# Reading an antibody interface on RecO, one substitution at a time

## The surface the binder covers

The target is RecO, a DNA repair protein from Candidatus Babeliales that in bacteria helps repair DNA by recombination. The antibody covers a patch built from strands, a helix and loops, where greasy and aromatic side chains sit among acidic ones. Every structure here is a computer prediction, and every verdict on binding is calculated from such predictions; nothing is measured in a laboratory.

Target (RecO): MEHFLISHAIVLKNWFPKKNKVTILHEQFGKINLFITEKHEASKLCNGSLIFCDIKKKESSYQCDFLDVYFIPFNPDTYDLYFVHDILKICLNFAPWQIMMQDIFTLILEIYQNLESVTSEQKKIHLLKLFLYLGIFPEDRLLYQIVVQGYRVDIDNIDQILYKALHYCWSSDQI

Starting antibody, heavy and light variable domains: VH: DVQLQESGPGLVKPSQSLSLTCSVTGYSITDGYLWNWIRQFPGNKLEWMGYIRSGGRTGYNPSLKNRVSITRDTSKNQFFLKLNSVTAEDTARYYCTRSKSNDAYWGQGTLVTVSA VL: DIVMTQSQKFMSTSVGDRVSITCKASQNVFFAFAWYQQKPGQSPKLLIYSASNRYTGVPDRFTGSGSGTDFTLTINNMKSEDLADYFCQQEYSGPFTFGAGTKLELK

A model of the two together, with the target as the first chain:
Amino acid sequence: MEHFLISHAIVLKNWFPKKNKVTILHEQFGKINLFITEKHEASKLCNGSLIFCDIKKKESSYQCDFLDVYFIPFNPDTYDLYFVHDILKICLNFAPWQIMMQDIFTLILEIYQNLESVTSEQKKIHLLKLFLYLGIFPEDRLLYQIVVQGYRVDIDNIDQILYKALHYCWSSDQI
Amino acid sequence: DVQLQESGPGLVKPSQSLSLTCSVTGYSITDGYLWNWIRQFPGNKLEWMGYIRSGGRTGYNPSLKNRVSITRDTSKNQFFLKLNSVTAEDTARYYCTRSKSNDAYWGQGTLVTVSA
Amino acid sequence: DIVMTQSQKFMSTSVGDRVSITCKASQNVFFAFAWYQQKPGQSPKLLIYSASNRYTGVPDRFTGSGSGTDFTLTINNMKSEDLADYFCQQEYSGPFTFGAGTKLELK
């Protein structure tokens, strides 16, 4: 059963070489720490990468015995590196451990499909949607209308809301 | 250079088992690739049958469940296909392949005919 | 299973033409998508991987585009050696599935 299901993940942070672990957002297992047995493969793994990883829970750890890389969201000539880093930091800090976050995973993959064409305003909406899915904001009817229903009622307030959320995110470190 | 070569009987009687061997040179079958069996029917339709990968873990096409098994002998650098209870509809050219998202090597394929 | 549909089974073309072959997936396969070329009497050969990247040795007249569910292989300045069967494949979810193929023929 588990051997047939192809499972994908997004690399949130590769801690190599300081720590022999990679934090991923797994399509089915949520946020987990992964130990890759082939250290040469681990050292090459870029943050943000879309990977296929076949994961085995082995007592106190998750181990990967097959790894393939499908997409790397870093091309400084065409992609906004800060936007991608914000996505990863939000997930790293606020995604719950070991809880499937299919909506978040799908959102990130849809963002990746459009990285070459995403506008500054679309980036803001995507980041706010990410925060909303992670439960960081209170249920704000106006914000919900702007982000989820597509109304353009009050765009000027979005910058202030987003800056506060990002500042909170980047001032919160994982141990 | 990596090379894959299929071998086995070209003719199998209905209800019997089909057994094929993929002999691999130039690369270890224990390394981090998928080692697949894929068949091509008359009329050119391709069907992925399954794989074996590092650690000996397997994945199979559900359309073939209970009939297909893939095994390996790492000391001979070979992997094997067994397909049980064959019918004429299993007549195809059978390929072994090595794959990742950015790489694929195919053997030449071997024709297997299922006929009384 | 993810169904890969190549709506044109045959395409007539001439040397020098621009040819576009399409493939539609029944659900989103993101970047886990490949094109294969198969000439008569040969094994399929990987042509394009991850939707848009040319495999080693593939001429730059071959271009893969698309993501998600709609994918296109474009051959610019078609040559006689490009007459072949072309298959799409998804690698996102097992079972890995192929399109039925598109055969390029001379007019």
């Amino acid at each position: 059963m588990e051997h047939f299901l192809i499972s994908h993940a997004i690399v949130l942070k590769n801690w190599f070489p300081k720590k022999n672990k990679v934090t991923i957002l797994h399509e089915q297992f949520g946020k987990i720490n992964l130990f890759i047995t082939e250290k040469h493969e681990a050292s090459k793994l870029c943050n943000g990468s879309l990977i296929f990883c076949d994961i085995k829970k082995k007592e106190s750890s998750y181990q990967c015995d097959f790894l393939d890389v499908y997409f790397i969201p870093f091309n400084p000539d065409t992609y906004d590196l800060y936007f991608v880093h914000d996505i990863l930091k939000i997930c790293l800090n606020f995604a719950p451990w070991q809880i499937m976050m299919q909506d978040i995973f799908t959102l990130i993959l849809e963002i990746y499909q459009n990285l070459e064409s995403v506008t500054s305003e679309q980036k803001k909406i995507h980041l706010l949607k990410l925060f909303l899915y992670l439960g960081i904001f209170p249920e704000d009817r106006l914000l919900y209308q702007i982000v989820v229903q597509g109304y353009r009622v009050d765009i000027d307030n979005i910058d202030q809301i987003l800056y506060k959320a990002l500042h909170y995110c980047w001032s919160s470190d994982q141990i | 250079d990596v090379q894959l070569q299929e071998s086995g009987p070209g003719l199998v009687k209905p209800s019997q088992s089909l057994s094929l061997t993929c002999s691999v040179t130039g690369y270890s079958i224990t390394d981090g690739y998928l080692w697949n069996w894929i068949r091509q029917f008359p009329g050119n339709k391709l069907e992925w049958m399954g794989y074996i990968r590092s650690g000996g873990r397997t994945g199979y096409n559900p359309s073939l469940k209970n009939r297909v098994s893939i095994t390996r002998d790492t000391s001979k650098n070979q992997f094997f296909l067994k397909l049980n209870s064959v019918t004429a509809e299993d007549t195809a050219r059978y390929y072994c392949t090595r794959s990742k998202s950015n790489d694929a090597y195919w053997g030449q394929g071997t024709l297997v005919t299922v006929s009384a | 299973d993810i169904v890969m549909t190549q709506s044109q089974k045959f395409m007539s073309t001439s040397v020098g033409d621009r040819v576009s072959i399409t493939c539609k997936a029944s659900q989103n396969v993101f970047f886990a998508f490949a094109w294969y070329q198969q000439k008569p009497g040969q094994s399929p050969k990987l042509l394009i991987y991850s939707a848009s990247n040319r495999y080693t040795g593939v001429p730059d007249r071959f271009t893969g585009s698309g993501s998600g569910t709609d994918f296109t292989l474009t051959i610019n300045n078609m040559k006689s050696e490009d007459l072949a069967d072309y298959f799409c494949q998804q690698e996102y979810s097992g079972p890995f599935t192929f399109g039925a193929g598109t055969k390029l023929e001379l007019k």

Residues are numbered sequentially along each chain, so antibody numbers may differ from standard schemes.

On the target, the strands supply H8, L50, F52, D54 and the run from D65 to F71. The helices add T106, L109, Y112 and Q113, and the loops add E2, F4, L5, I6 and E27. In the starting model, the heavy chain lies mostly over F66, D54 and D65 to Y70, while the light chain reaches Y70, F71, the helical residues and the loops.

Each candidate below changes the template, meaning the best design so far. Try to guess each answer before reading the solution.

## Light-chain loops CDR-L1 and CDR-L3

Problem: The first candidate carries light F30Y + light E91Q. F30 sits in CDR-L1 and E91 in CDR-L3. What happens when one ring gains a hydroxyl and one acid becomes a neutral amide?

Solution: The pair ranks higher and becomes the template. Y30 still packs against target L109 and Q113, as F30 did, and the backbone at light 91 keeps its hydrogen bond to target Y70. Elsewhere, heavy W48 loses its packing on target F4. These contacts do not explain the gain, and the two substitutions cannot be credited separately.

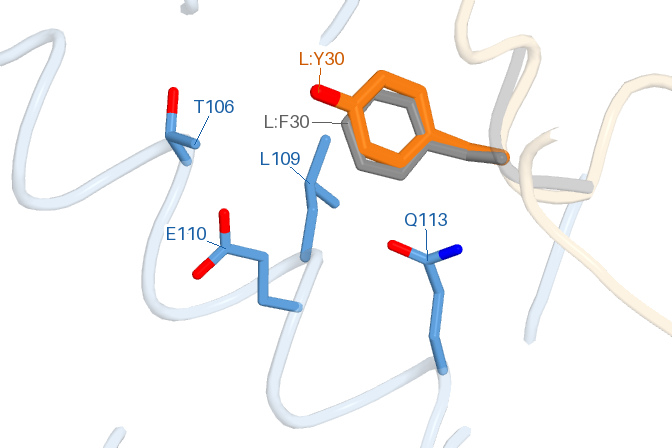
Light F30Y near target T106, L109, E110 and Q113, with the old side chain in gray, the new one in orange and the target's residues in blue. Only one of the repeated predictions is pictured each time, with dashes for its possible hydrogen bonds; the text follows the consensus of the predictions, so the two can differ.

Problem: Light F96L trades an aromatic ring in CDR-L3 for a smaller, still greasy side chain. Does the ring matter here?

Solution: Hardly at all, by this prediction: the candidate holds level, and the template stays. F96 packs on target I6, whereas L96 has no steady partner on the target. Heavy R57 also swaps a salt bridge with target D65 for one with E2. Perhaps the swap of one charge pair for another helps keep the balance.

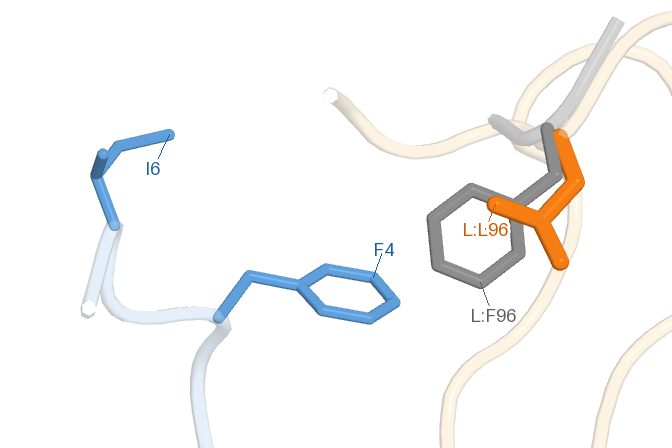
Light F96L beside target F4 and I6.

## Heavy-chain loop CDR-H3

Problem: Heavy S101R puts a long, positively charged side chain where CDR-H3 has a small polar one. Can the loop accept it beside an acidic target residue?

Solution: This candidate ranks far lower, so the template keeps S101. The serine's backbone bonds to target D68, while its side chain hydrogen-bonds to D68 and to the backbone of V69; the residue also packs on Y70. R101 keeps the backbone bond and the side-chain bond to V69's backbone, and packs on D68, V69 and Y70, but the hydrogen bond from the side chain to D68 is gone. The likely problem is bulk, since opposite charge alone should suit D68.

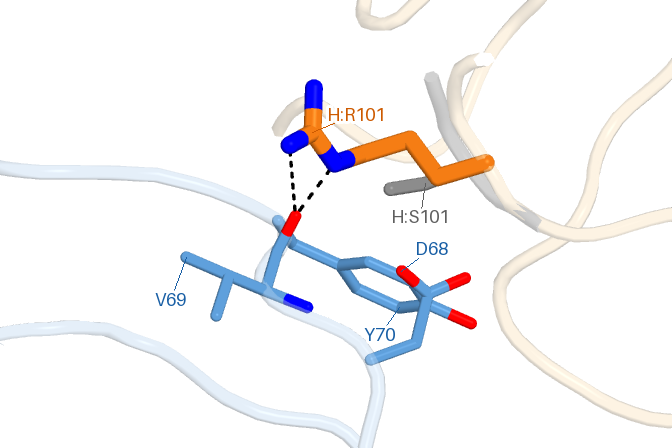
Heavy S101R against target D68, V69 and Y70.

## Heavy-chain loops CDR-H2 and CDR-H1

Problem: Heavy R53Y, in CDR-H2, gives up a positive charge for an aromatic ring. Which suits this spot better?

Solution: The ring does: the candidate is expected to be a stronger binder and becomes the template. R53 packs on target D54 and F66 and forms a salt bridge with D54. Y53 is modelled packing on F66 alone, while heavy W48 regains its contact with target F4. An aromatic side chain plausibly suits F66 well enough to outweigh the lost charge pair.

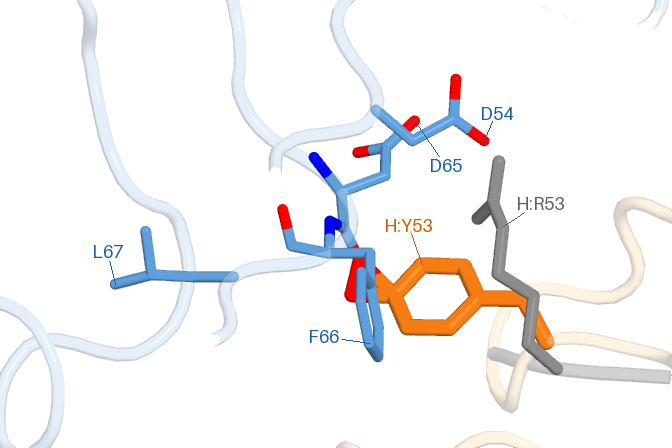
Heavy R53Y with target D54, D65, F66 and L67.

Problem: Heavy L34M replaces one greasy side chain in CDR-H1 with another that is longer and more flexible. Is that a harmless exchange?

Solution: No; it is predicted to impair binding, and L34 stays in the template. Both leucine and methionine pack on target F66, so the contacts do not account for the drop.

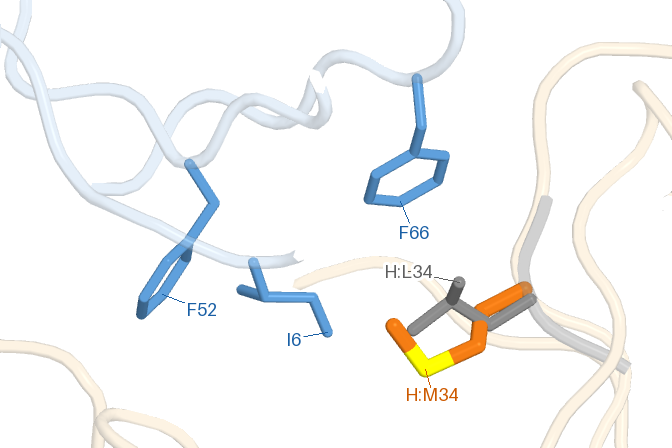
Heavy L34M near target I6, F52 and F66.

Problem: Heavy G32N adds a polar side chain to CDR-H1 where there was none. Do new contacts bring a better ranking?

Solution: They bring no real change, and the template stands. G32 makes only marginal contact with target F66. N32 packs on F66 and E41, hydrogen-bonds to E41, and its side chain also bonds to the backbone of L67. One inference is that polar bonds at this spot add little once the cost of leaving water is paid.

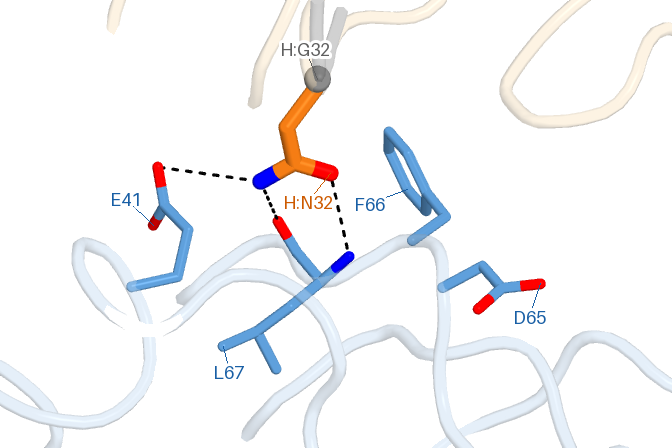
Heavy G32N with target E41, D65, F66 and L67.

## CDR-H2 and CDR-H3 together

Problem: Heavy Y53S + heavy K100Y changes two loops at once. Position 53, in CDR-H2, loses its ring, and position 100, in CDR-H3, exchanges a positive charge for one. Can the ring simply move?

Solution: Not in this form: the pair ranks far lower and is set aside. In the template, Y53 packs on target F66, while K100 packs on D68 and its side chain hydrogen-bonds to the backbone of L67. In the candidate, neither new side chain is placed reliably enough to assign contacts. Losing the aromatic partner for F66 may contribute, but the pair does not show which substitution does the damage.

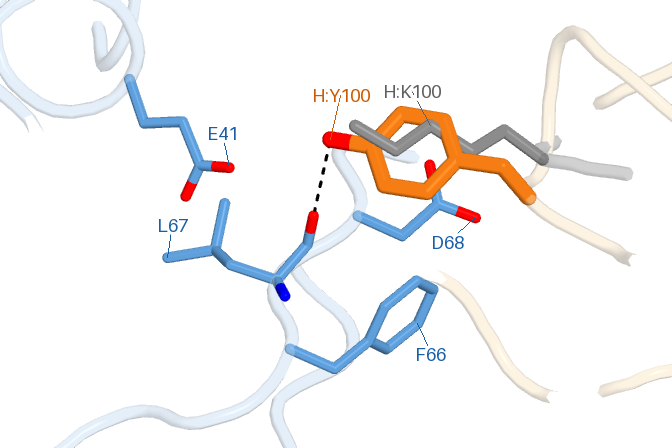
Heavy K100Y around target E41, F66, L67 and D68.

Problem: Heavy R57Y + heavy S101Y brings two tyrosines, one into CDR-H2 and one into CDR-H3. Can aromatic rings replace a charge and a small polar group?

Solution: The model says no, by a large margin, and the template is unchanged. R57 forms salt bridges with target D54 and D65. S101 bonds to D68 through both backbone and side chain, bonds through its side chain to the backbone of V69, and packs on Y70. Neither tyrosine has a dependable predicted position. Tyrosine cannot supply R57's positive charge, a plausible part of the loss, though the two effects remain tangled.

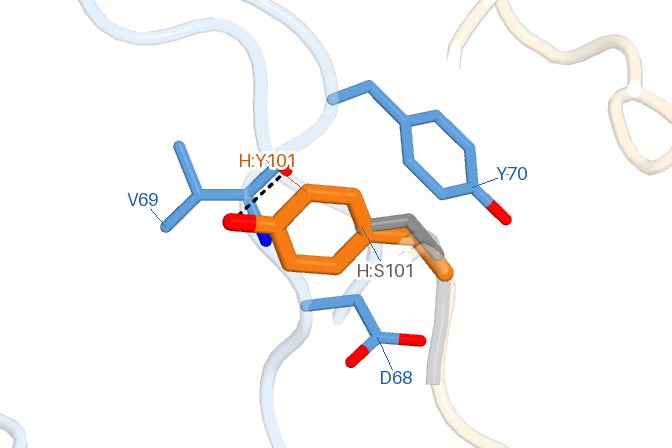
Heavy S101Y facing target D68, V69 and Y70.

## The charged and polar side of CDR-H2

Problem: Heavy R57K keeps the positive charge in CDR-H2 but changes the group that carries it. Does this subtle swap matter?

Solution: Yes: it ranks higher, and K57 enters the template. Arginine and lysine alike form salt bridges with target D54 and D65, so the contacts show why lysine is acceptable but not why it is preferred.

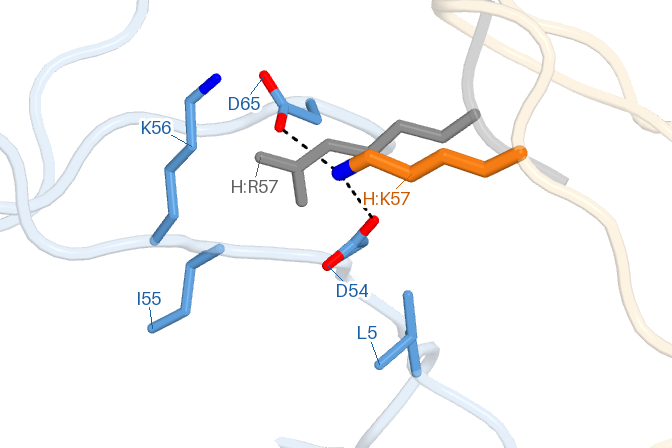
Heavy R57K near target L5, D54, I55, K56 and D65.

Problem: Heavy S54N enlarges a polar side chain in CDR-H2. Does the extra size help or hurt?

Solution: Neither, as far as the prediction can tell; the candidate stays level and the template is kept. The side chains of S54 and N54 both hydrogen-bond to the backbone of target D65. That shared polar contact probably explains the tie.

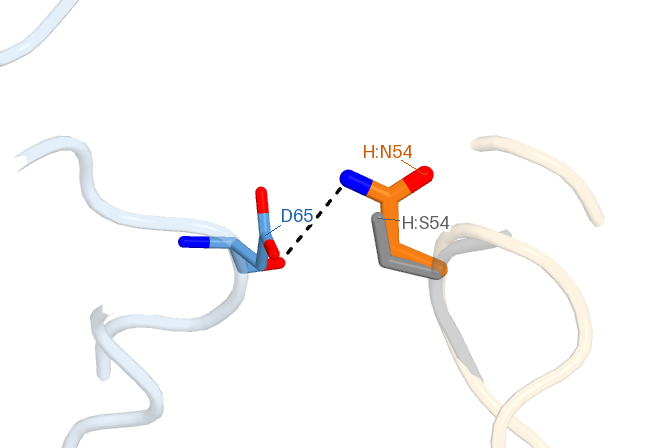
Heavy S54N at target D65.

## CDR-H1 revisited

Problem: Heavy L34R places a positive charge in CDR-H1. The target has acidic residues within the patch, so could this be a gain?

Solution: The candidate is expected to be a weaker binder, and L34 remains. R34 still packs on target F66 and adds a salt bridge with D68. K57 gains packing on D54, and K100 a salt bridge with E41. Against this, heavy W48 loses F4, heavy Y51 loses I6 and light Q91 loses its packing on Y70. A large charged group probably fits poorly among greasy neighbours, and the new salt bridges do not make up for it.

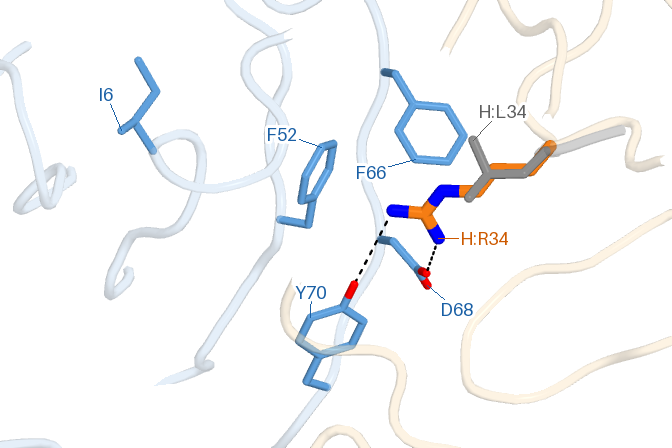
Heavy L34R among target I6, F52, F66, D68 and Y70.

Problem: Heavy G32N returns, now on a template that carries K57. Does the new background change the answer?

Solution: It does not; the ranking is again about equal, and G32 stays. N32 packs on target F66, and its side chain bonds to the backbone of L67. Light Y92 gains a hydrogen bond to H8, but K100 loses its own bond to L67's backbone. Trading one polar bond to L67 for another could leave little net benefit.

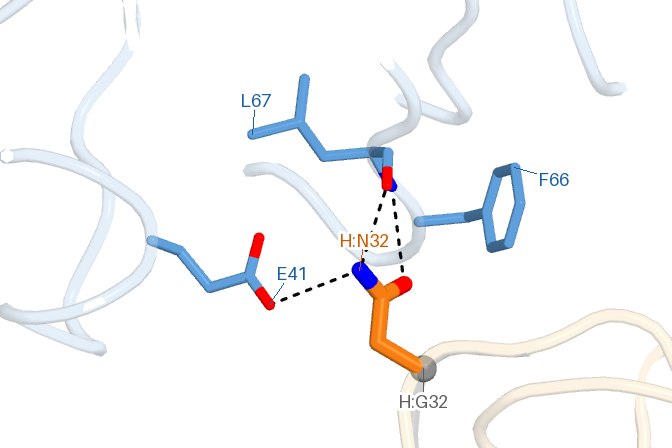
Heavy G32N with target E41, F66 and L67.

## CDR-L3 and CDR-L1 revisited

Problem: Light Y92V shrinks an aromatic side chain in CDR-L3 to a small greasy one. Is greasiness enough?

Solution: Apparently not, since the candidate ranks lower and Y92 is retained. The tyrosine packs on target H8 and F52, and its backbone bonds to H8. V92 keeps only the packing on H8, and light P95 loses its contact with F4. Valine is smaller and has no ring, which likely leaves F52 without a partner.

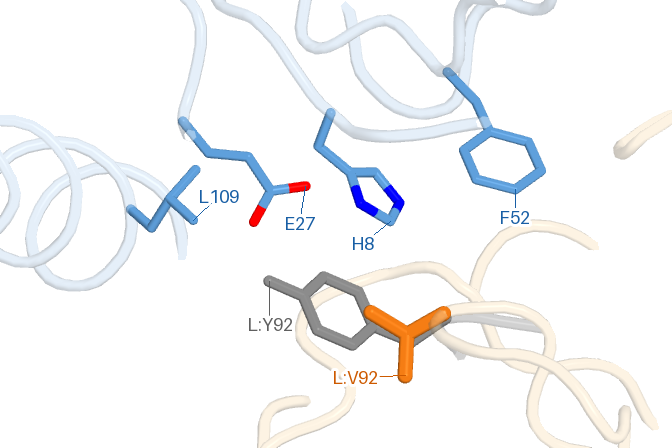
Light Y92V near target H8, E27, F52 and L109.

Problem: Light F31L removes a ring from CDR-L1 but keeps a greasy side chain. Will the target notice?

Solution: Little changes in the ranking, and the template keeps F31. F31 packs on target F71, Y112 and Q113; L31 holds F71 and Q113 but drops Y112. Light S67 gains a side-chain bond to the backbone of Q113, and light Y92 packs on L109. Leucine's greasy character probably preserves enough of the contact.

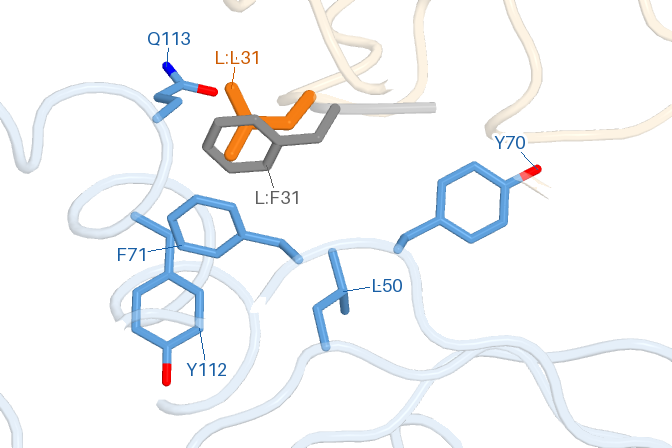
Light F31L with target L50, Y70, F71, Y112 and Q113.

## The heavy-chain centre: CDR-H2 and CDR-H3

Problem: Heavy Y53L asks whether CDR-H2 needs an aromatic side chain at position 53 or merely a greasy one. Which is it?

Solution: Leucine is predicted to impair binding, so Y53 stays. The tyrosine packs on target I6, D54 and F66 and hydrogen-bonds to D54. L53 still packs on D54 and F66 but loses I6 and the hydrogen bond. Heavy S54 also loses its bond to D65's backbone, although heavy Y51 gains one to the backbone of L5. Leucine has neither a ring nor a hydroxyl, a reasonable explanation for the drop.

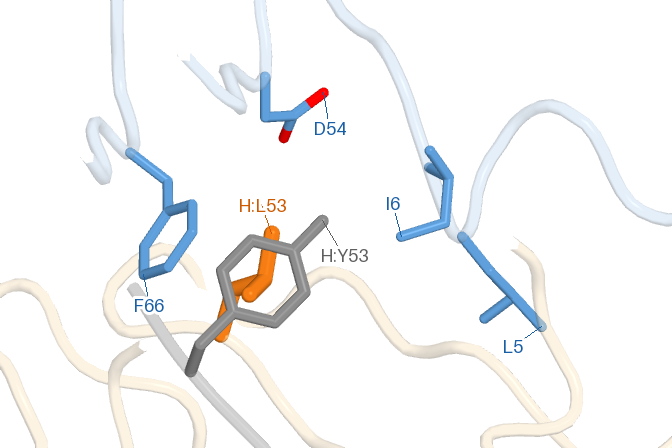
Heavy Y53L against target L5, I6, D54 and F66.

Problem: Heavy K100L takes the charge out of CDR-H3 and puts in a greasy side chain. How much does that lysine matter?

Solution: Less than its contacts might suggest: the candidate comes out on a par with the template, which is kept. K100 packs on target D68, and its side chain bonds to the backbone of L67. L100 loses that bond but packs on both F66 and D68. Greasy contact with F66 may offset the missing polar one.

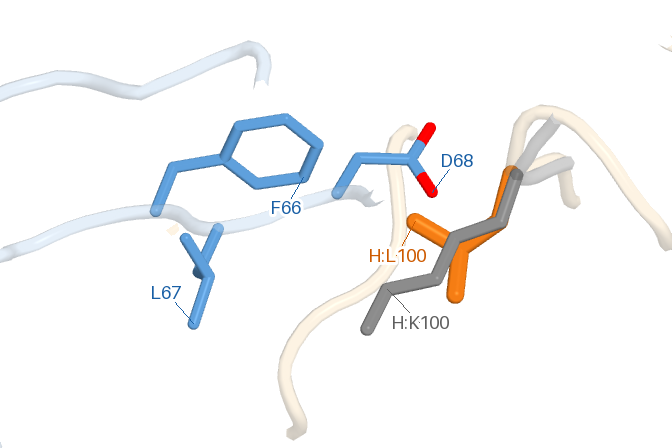
Heavy K100L beside target F66, L67 and D68.

## CDR-H1 and CDR-L1 in combination

Problem: Heavy G32N + light F31L joins two substitutions, one on each chain. Can they achieve together what neither does alone?

Solution: They cannot, on this evidence; the result is again a near tie, and the template is unchanged. N32 packs on target F66 and bonds through its side chain to L67's backbone, while K100 loses its bond there. L31 packs on F71, Y112 and Q113, just as F31 does. The contacts largely replace one another, which fits the flat result.

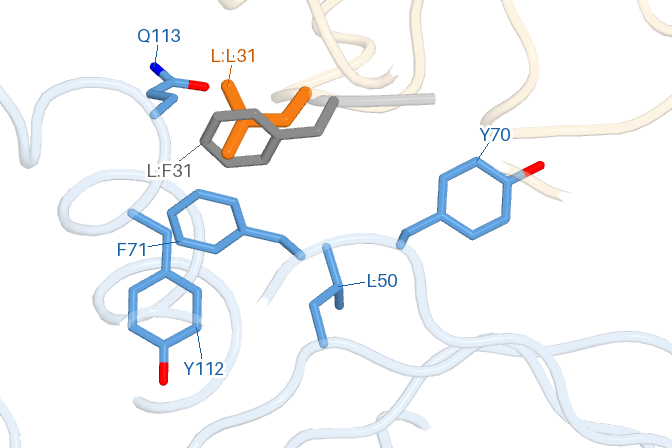
Light F31L with target L50, Y70, F71, Y112 and Q113.

## The assembled interface

The best design overall is the template that carries light F30Y + light E91Q + heavy R53Y + heavy R57K. It ranks far higher than the starting antibody, and its interface is modelled with confidence, though whether it truly binds is unknown.

Final antibody, heavy and light variable domains: VH: DVQLQESGPGLVKPSQSLSLTCSVTGYSITDGYLWNWIRQFPGNKLEWMGYIYSGGKTGYNPSLKNRVSITRDTSKNQFFLKLNSVTAEDTARYYCTRSKSNDAYWGQGTLVTVSA VL: DIVMTQSQKFMSTSVGDRVSITCKASQNVYFAFAWYQQKPGQSPKLLIYSASNRYTGVPDRFTGSGSGTDFTLTINNMKSEDLADYFCQQQYSGPFTFGAGTKLELK

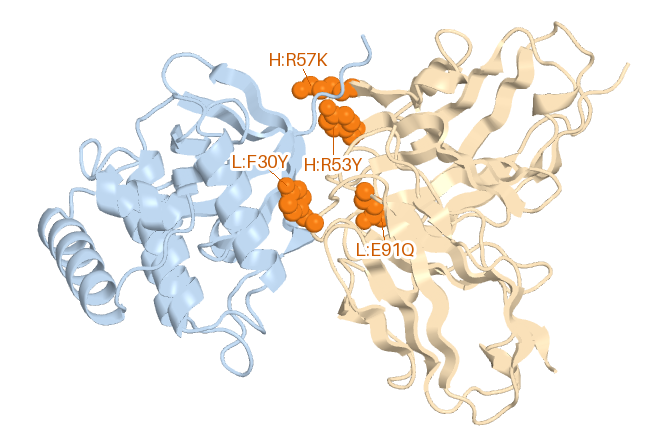
The whole final complex, with the target in pale blue, the binder in pale orange and the side chains that differ from the start shown as orange spheres.

## What this target wants from a binder

The predictions favor an aromatic side chain at heavy 53, where tyrosine meets I6, D54 and F66. Arginine and leucine both rank lower there; serine appears only in a poor pair, so its own effect is unknown. At heavy 57, they favor a positive charge facing D54 and D65, with lysine ahead of arginine. Tyrosine at 57 is also tested only in a pair that fails.

Heavy 101 favors a small polar side chain against D68, V69 and Y70. Arginine alone is strongly disfavored, and the pair containing tyrosine fares just as badly. Heavy 34 favors leucine against F66; neither methionine nor arginine improves on it. On the light chain, position 92 favors tyrosine over valine beside H8 and F52.

Other positions are more forgiving. Light 31 and 96 accept phenylalanine or leucine, heavy 54 accepts serine or asparagine, heavy 32 accepts glycine or asparagine, and heavy 100 accepts lysine or leucine. Light Y30 and Q91 are favored as a pair, with their separate shares unresolved.

What to avoid, then, is bulk at heavy 101, charge at heavy 34, and the loss of the ring at heavy 53 or light 92. An added hydrogen bond or salt bridge is no guarantee of a better ranking: N32 and R34 both gain polar contacts, and neither improves the template.